# Designing a nanobody against ClpS

The target is the ATP-dependent Clp protease adaptor protein ClpS from Bacteroidota.

Target sequence: MNTPHIHIYAAVKPEEEHDVDVLTDVQQPWSLIVWNDEVNTFDWVIETLVDVCGHSEEQAEQCALMIHFKGKYAVKNGDYDTLKPMCDAITERGIGATVETVADK

Starting nanobody, numbered sequentially along the chain: EVQLVESGGGLVQPGGSLRLSCAASGFTFSYSLMSWVRQAPGKGLEWVATITYKGNLIDYVDSVKGRFTISRDNAKKSLYLQMNSLRAEDTAVYYCARAKLSGTGLDYRGQGTLVTVSS

A model of the two together, with the target as the first chain:
């Protein structure tokens, strides 16, 4: 009966048109995907995106909500050589991440 | 190290009020999605309320809506629960918690603070 996930969705669900324009509007061959998990807290994921990806606090907060809501989210687009070190830094922190082409989805 | 220290519980008559506090350290509090949960004697954990990083979105379990108010002070790294119109069924140990990214998990670390509502 106590399902915080459902109640959090009702209270904190971002506007659907609010999908992060900065992160999704740039046409680039690769995406850094961060995956939801059952271990990490919001504060750790947000701190990681700020520290590793250079996101503003607001961008990282929105990314964390999108990862939570959608199960995964493309937090940065760019070339492979830029994204791969970021991906490795994120995974070293215990957060699931992959670098994928736009064609892979 | 992450610490969450709850305080403010006590014995109160039905209809009374209490204000719980949670002091946080060891993580960036302003990045956290924070919740209160409670555990009645012999029962499982029940989610009570959640508040977003800046306090702009809040939700409560239906049984406490209109009676409880969650709030936070990011400068003081503190989470609060104002409990009014207390009922016997509110008797529980109350914990503050960080929400896990999955949304179904909560990270609570403190000993909690006991609220007893009794005539």
């Amino acid at each position: 009966m106590n399902t915080p996930h459902i109640h959090i969705y009702a209270a904190v669900k971002p506007e659907e048109e609010h999908d992060v324009d900065v992160l999704t509007d740039v046409q680039q061959p690769w995406s850094l995907i961060v995956w939801n998990d059952e271990v990490n807290t919001f504060d750790w994921v947000i701190e990681t995106l700020v520290d590793v990806c250079g996101h503003s606090e607001e961008q990282a907060e929105q990314c964390a909500l999108m990862i939570h809501f959608k199960g995964k989210y493309a937090v940065k687009n760019g070339d492979y050589d830029t994204l791969k070190p970021m991906c490795d830094a994120i995974t070293e922190r215990g957060i699931g991440a992959t670098v994928e082409t736009v064609a892979d989805k | 190290e992450v610490q969450l220290v709850e305080s403010g519980g006590g014995l109160v008559q039905p209809g009374g009020s209490l204000r719980l506090s949670c002091a946080a350290s060891g993580f960036t509090f302003s990045y956290s999605l924070m919740s209160w949960v409670r555990q009645a004697p012999g029962k499982g954990l029940e989610w009570v309320a959640t508040i977003t990083y800046k306090g702009n979105l809040i939700d409560y379990v239906d049984s406490v809506k209109g009676r409880f108010t969650i709030s936070r002070d990011n400068a003081k790294k503190s989470l609060y629960l104002q409990m009014n119109s207390l009922r016997a069924e509110d008797t529980a140990v109350y914990y503050c918690a960080r929400a896990k990214l999955s949304g179904t998990g909560l990270d609570y670390r403190g000993q909690g603070t006991l609220v007893t509502v009794s005539s």

Every structure and binding outcome here is a prediction from a modelled interface, not a measurement.

## CDR3 and the surface around target F42 and H68

What does changing the binder's A to D at position 99 and G to P at position 103 do to the interaction? It greatly loosens the predicted interaction, so the starting design remains the parent sequence.

Binder A99 lies against target F42, their backbones joined by a hydrogen bond, while binder G103 only grazes target H68. The variant cannot be placed reliably on the target. A short, charged side chain may be costly beside an aromatic ring, but this round cannot separate the two changes.

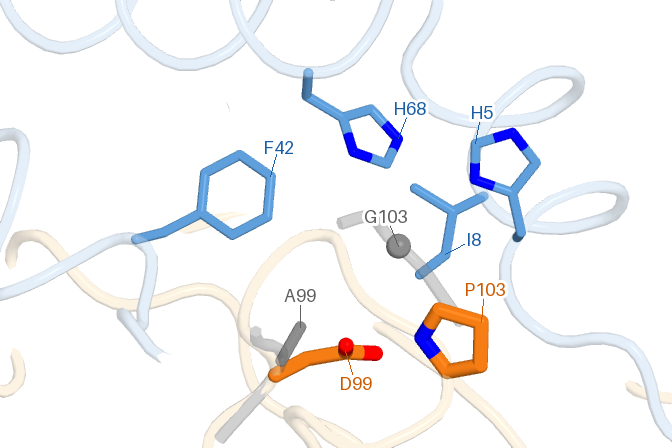
A to D at 99 and G to P at 103, overlaid on the parent pose near target H5, I8, F42 and H68, with old side chains gray, new ones orange and target residues blue. Each close-up shows one of several predicted models, with close polar atoms joined by dashes; a bond that most other predictions lack is treated as absent in the text.

Does changing L to I at position 101, with G to P at position 103, help or hurt? It helps predicted binding greatly, and both changes enter the parent sequence.

Binder I101 keeps the leucine's contacts with target N36, F42, V45, A64 and I67, and its backbone still bonds to target N40 and H68. It adds packing against target D37 and N40, while binder P103 now rests on target H68. Isoleucine may fit this largely hydrophobic pocket more closely, and proline may steady the loop. Since proline is acceptable here, D99 becomes the likelier cause of the previous loss.

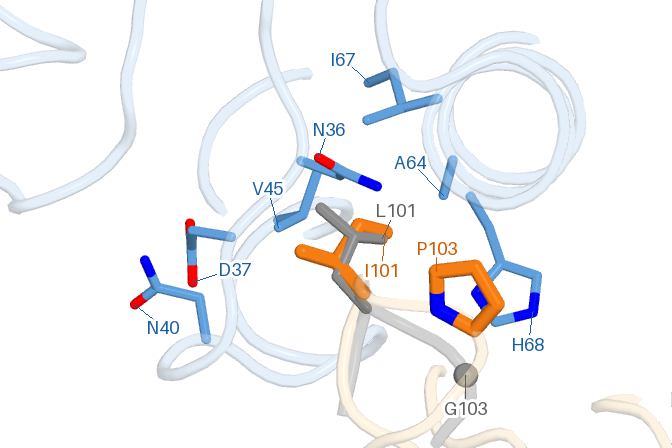
L to I at 101 and G to P at 103, with target N36, D37, N40, V45, A64, I67 and H68.

## CDR1, CDR2 and the target helices

Is Y to L at position 31, together with L to Y at position 57, a gain in affinity? No, predicted affinity falls, and the parent sequence stays.

Binder L31 still touches target D43, I46 and E57 and reaches E61, but gives up the tyrosine's contact with target E47 and its hydrogen bond to target E57. Binder Y57 loses the leucine's contact with target V12 and finds no lasting replacement. Hydrogen bonds from CDR3 to target T41 and F42 also disappear. Either change could be responsible.

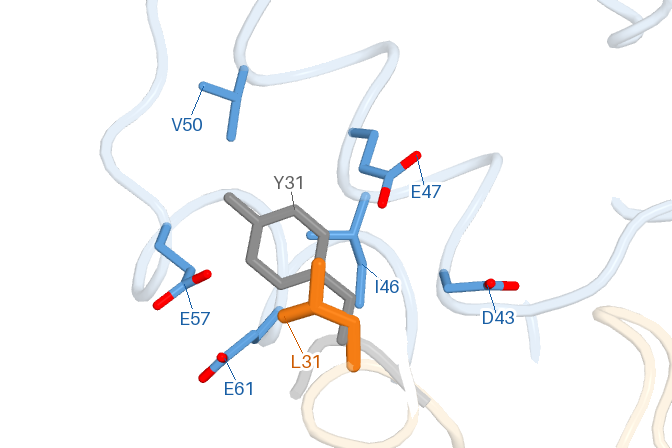
Y to L at 31, with target D43, I46, E47, V50, E57 and E61.

What do Y to F at position 53 and S to L at position 102 do to the interaction? Nothing notable: the predicted interaction holds, and neither is adopted.

Removing the hydroxyls costs hydrogen bonds to the backbone of target E61 and to target E38. Yet binder F53 still lies against target F42, I46, E61 and L65, and binder L102 keeps the backbone bond to target D37 and the contact with E38. Both hydroxyls appear dispensable.

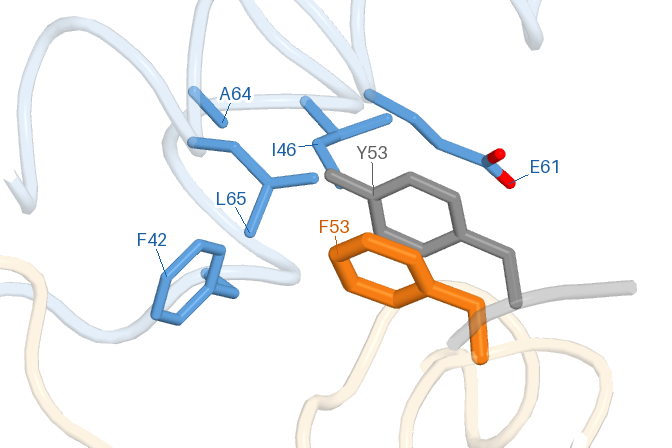
Y to F at 53, with target F42, I46, E61, A64 and L65.

## The target loop from N36 to T41 and its neighbours

Does K to G at position 100, with I to L at position 101, help or hurt? It hurts predicted binding badly, and both are discarded.

In the parent, binder K100 bonds to the backbone of target E38, just before I101 enters the pocket. The variant has no dependable bound arrangement. Leucine occupies that pocket in the starting design, so glycine's flexibility is a reasonable suspect, perhaps compounded by losing the isoleucine's extra packing.

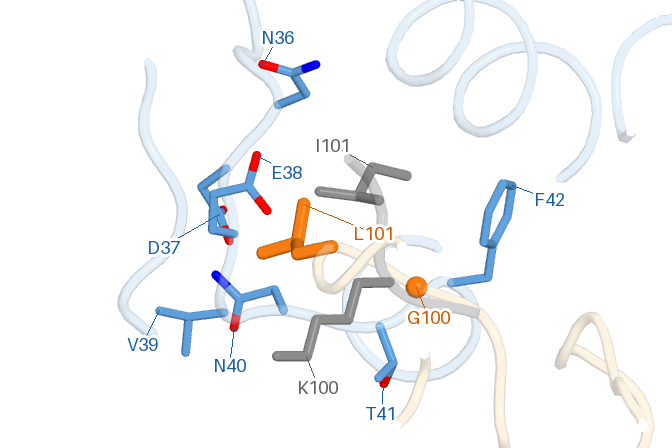
K to G at 100 and I to L at 101, overlaid on the parent pose beside target N36 through F42.

Does affinity rise with T to Y at position 52, S to N at position 102 and D to Y at position 107? No, predicted affinity drops sharply, and the parent sequence stands.

Binder Y52 reaches target F42, E61 and L65, where threonine had no stable contact. Binder N102 keeps the backbone bond to target D37 but lets go of E38, and binder Y107 loses a faint contact with target T41. The whole nanobody shifts, and its Y53 leaves target F42. The added ring at 52 may crowd its neighbour, so new contacts need not mean a better fit.

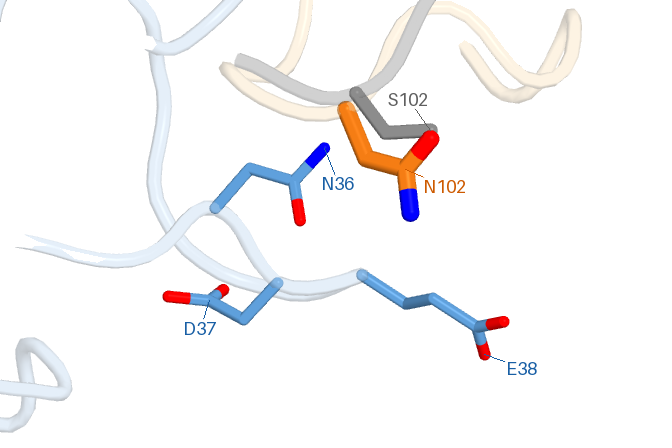
S to N at 102 beside target N36, D37 and E38, with the parent overlaid on the new pose.

How does the interaction respond to L to Y at position 57, K to G at position 100 and S to G at position 102? It is predicted to loosen greatly, and none is kept.

These binder positions engage target V12, D37 and E38 in the parent, but the variant yields no trustworthy complex to compare. Glycines on both sides of binder I101 could leave the loop too mobile to seat it, although Y57 may also contribute.

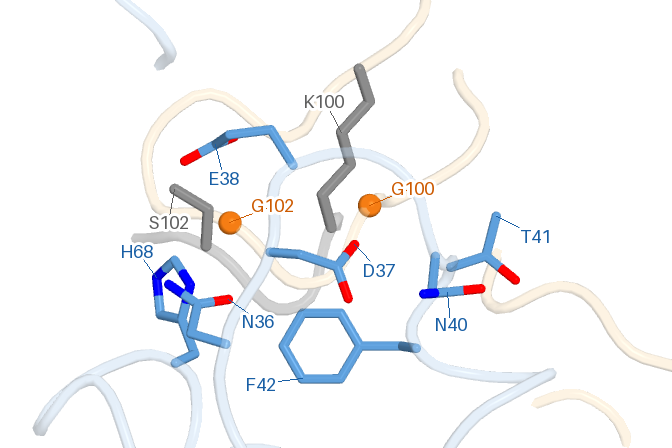
K to G at 100 and S to G at 102, with target N36, D37, E38, N40, T41, F42 and H68.

Does K to T at position 100 help or hurt? Neither: predicted binding is about the same, and the parent sequence keeps lysine.

Binder T100 trades the hydrogen bond to the backbone of target E38 for packing against target E38 and V39, and its own backbone bonds to target H68. A positive charge therefore seems unnecessary here, which fits the idea that glycine's problem is flexibility.

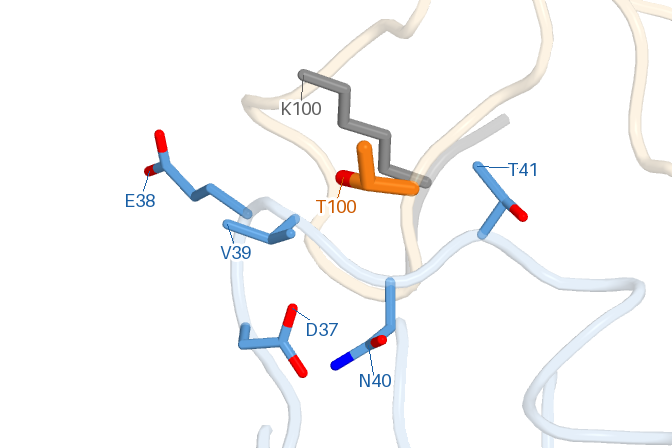
K to T at 100, with target D37 through T41.

## Target H68, F42 and D43

Is P to D at position 103 a gain-of-affinity substitution? No, it reduces predicted affinity, and proline stays.

Binder P103 sits against target H68, whereas aspartate only brushes target Y9 and H68. A new backbone hydrogen bond from binder S102 to that histidine does not compensate. This isolated change shows that proline contributes, probably through packing, backbone restraint or both.

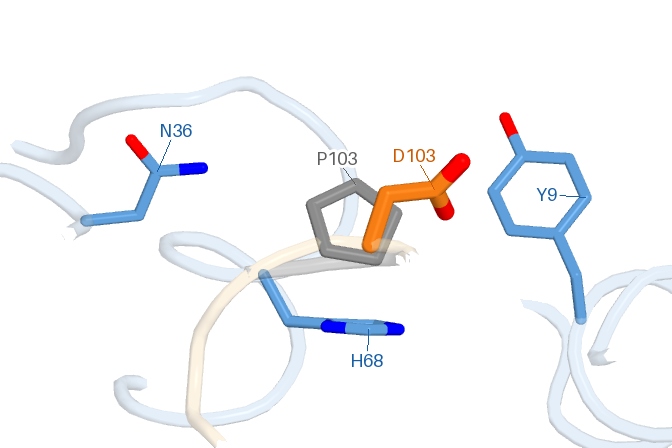
P to D at 103, with target Y9, N36 and H68.

What do Y to N at position 31, R to N at position 98 and P to D at position 103 do to the interaction? They loosen it severely in the prediction, and all are dropped.

In the parent, binder Y31 spans target D43, I46, E47 and E57, while binder R98 bonds to target T41 and forms a salt bridge with D43. No reliable placement emerges for the variant. Short, neutral asparagines probably cannot replace that packing and charge pairing, and D103 is already unfavourable alone.

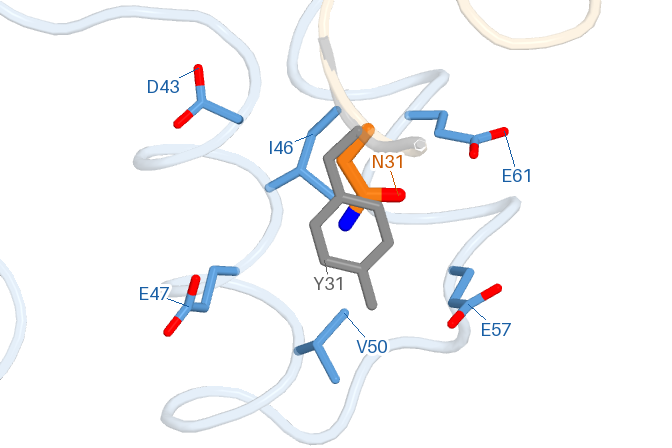
Y to N at 31, overlaid on the parent pose near target D43, I46, E47, V50, E57 and E61.

Does A to E at position 99 help or hurt? It helps predicted binding, and E99 joins the parent sequence.

Like alanine, binder E99 touches target F42 and bonds to its backbone, while binder S102 loses its hydrogen bond to target E38. These contacts do not explain the gain. Negative charge is evidently acceptable here, so any trouble with aspartate may come from its shorter reach.

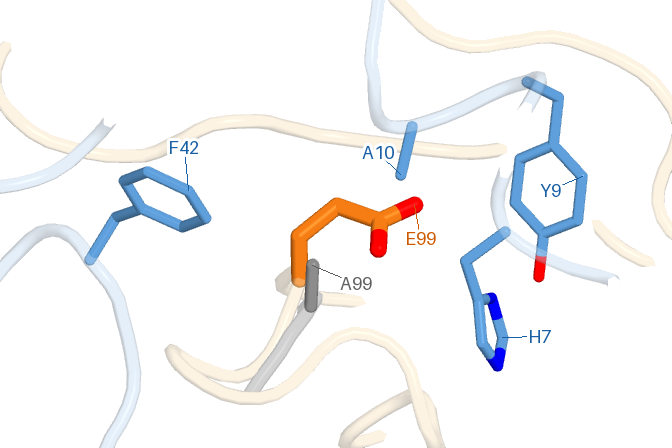
A to E at 99, with target H7, Y9, A10 and F42.

## From target E57 to F69

Do S to R at position 30, Y to L at position 31 and T to N at position 52 raise affinity? Yes, predicted affinity improves, and all three enter the parent sequence.

Two previously unengaged binder positions find partners: R30 forms a salt bridge with target E57, and N52 a hydrogen bond with target E61. Binder L31 preserves the packing on target D43, I46, E47 and E57 without the tyrosine's hydrogen bond. Because L31 also appears in an earlier, weaker variant, the new partners for this acidic surface are the likelier source of the gain, though neither is tested alone.

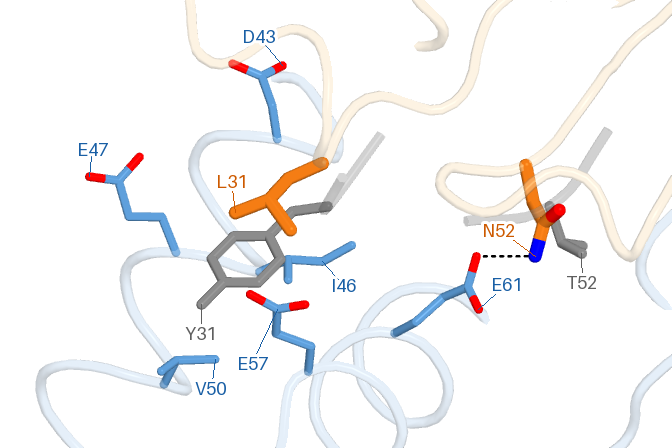
Y to L at 31 and T to N at 52, with target D43, I46, E47, V50, E57 and E61.

What happens to the interaction with N to Q at position 52, K to Q at position 100 and P to H at position 103? The modelled interaction becomes much looser, so the parent sequence is unchanged.

Binder Q52 touches target L65 instead of bonding to E61. Binder Q100 keeps the bond to target E38 but loses the one to H68. Binder H103 gains hydrogen bonds to target H68 and contact with F69, yet these may not repay the loss of proline's rigidity and of the bonds at 52 and 100.

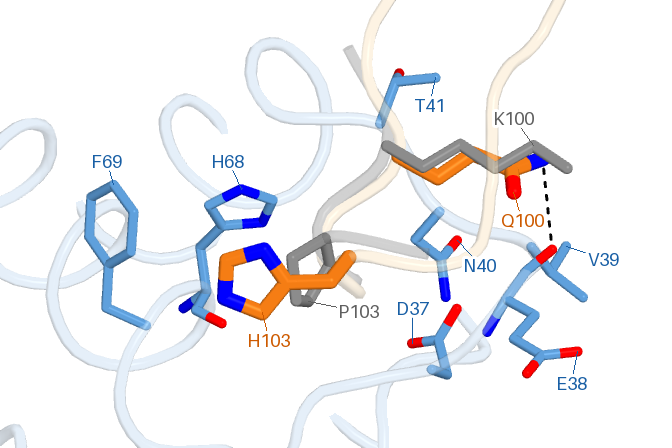
K to Q at 100 and P to H at 103, with target D37 through T41, H68 and F69.

## The pocket lined by target V45, A64 and I67

Do T to N at position 28, K to P at position 100 and I to S at position 101 help or hurt? They hurt predicted binding greatly and are set aside.

Binder T28 bonds to target E47 in the parent, binder K100 to target E38 and H68, and I101 fills the pocket. The variant's position on the target is uncertain. Serine is probably too small and polar for the pocket, and proline at 100 could distort the adjoining backbone.

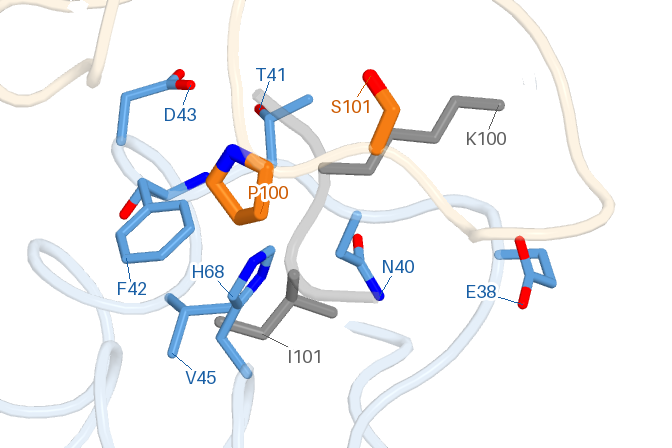
K to P at 100 and I to S at 101, overlaid on the parent pose near target E38, N40, F42, V45 and H68.

Is there an affinity gain from Y to G at position 53, E to L at position 99 and I to N at position 101? No, computed affinity declines, and the parent sequence is retained.

Binder G53 loses most of the tyrosine's contact with target E57 and E61. Binder L99 holds target F42 and adds I8, but lacks the hydrogen bond to target H5 that E99 makes in the current parent. Binder N101 forms backbone bonds with target D37 and N40 but no longer touches F42 or A64. Poorer filling of the pocket is one plausible cause among the three.

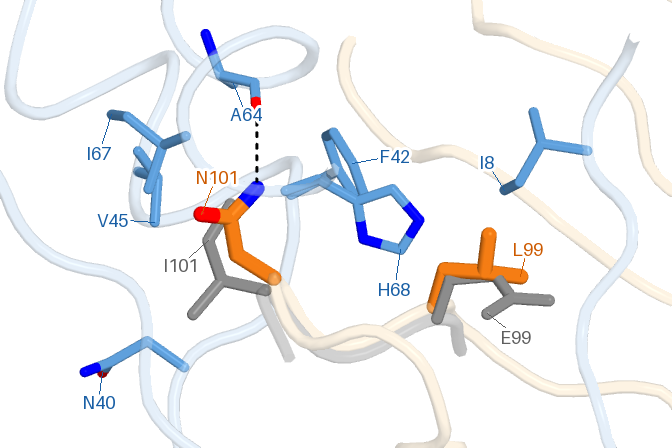
E to L at 99 and I to N at 101, with target I8, N40, F42, V45, A64, I67 and H68.

What do L to F at position 57, R to Y at position 98 and I to L at position 101 do to the interaction? They greatly loosen the predicted interaction, and none is carried forward.

Binder F57 only skims target I8, where leucine now packs. Binder Y98 bonds to target T41 and D43 but cannot form the salt bridge, and neighbouring E99 loses its hold on target F42. Binder L101 gives up packing on target D37, N40 and V45. Lost charge pairing and a poorer pocket fit may both matter.

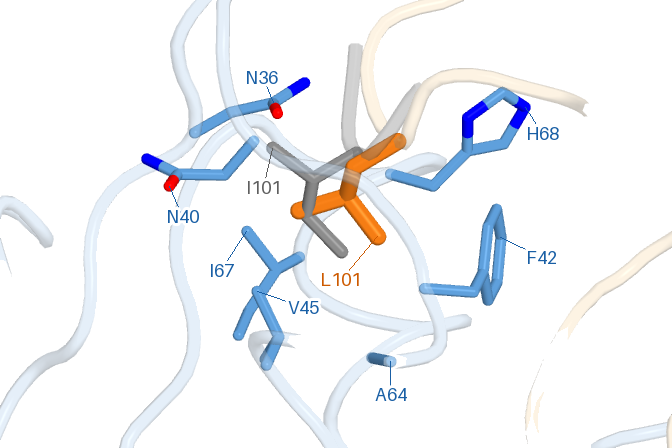
I to L at 101, with target N36, N40, F42, V45, A64, I67 and H68.

## The whole interface

The best design carries S to R at position 30, Y to L at 31, T to N at 52, A to E at 99, L to I at 101 and G to P at 103. It is predicted to bind far better than the start, with a confidently modelled interface.

Final sequence: EVQLVESGGGLVQPGGSLRLSCAASGFTFRLSLMSWVRQAPGKGLEWVATINYKGNLIDYVDSVKGRFTISRDNAKKSLYLQMNSLRAEDTAVYYCAREKISPTGLDYRGQGTLVTVSS

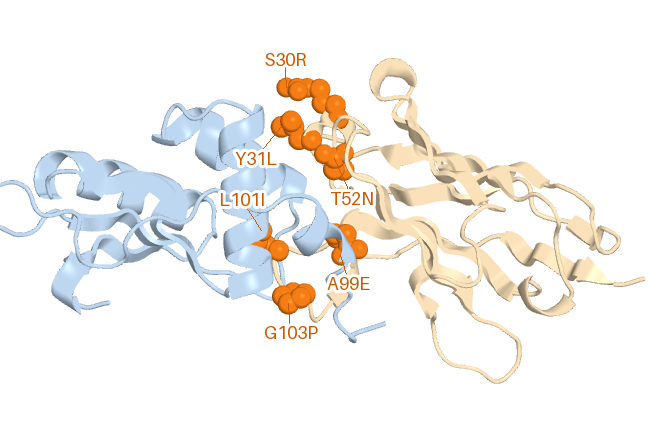
The final complex, with the target pale blue, the binder pale orange and side chains that differ from the start as orange spheres.

The predictions favour a CDR3 that places isoleucine at 101 among target F42, V45, A64 and I67, with backbone bonds to target D37, N40 and F42. Around it they favour arginine at 98 opposite target D43, glutamate at 99 and proline at 103 against target H68. On the acidic helices, they favour hydrophobic packing from binder position 31 combined with a positive charge at 30 for target E57 and a compact hydrogen-bonding side chain at 52 for target E61.

Threonine at binder position 100, phenylalanine at 53 and leucine at 102 appear tolerated. The predictions disfavour aspartate at 103 and, on the less certain evidence of combined changes, glycine or proline at 100, polar residues at 101, aspartate at 99, aromatic rings at 52 or 57, and removal of the charge at 98.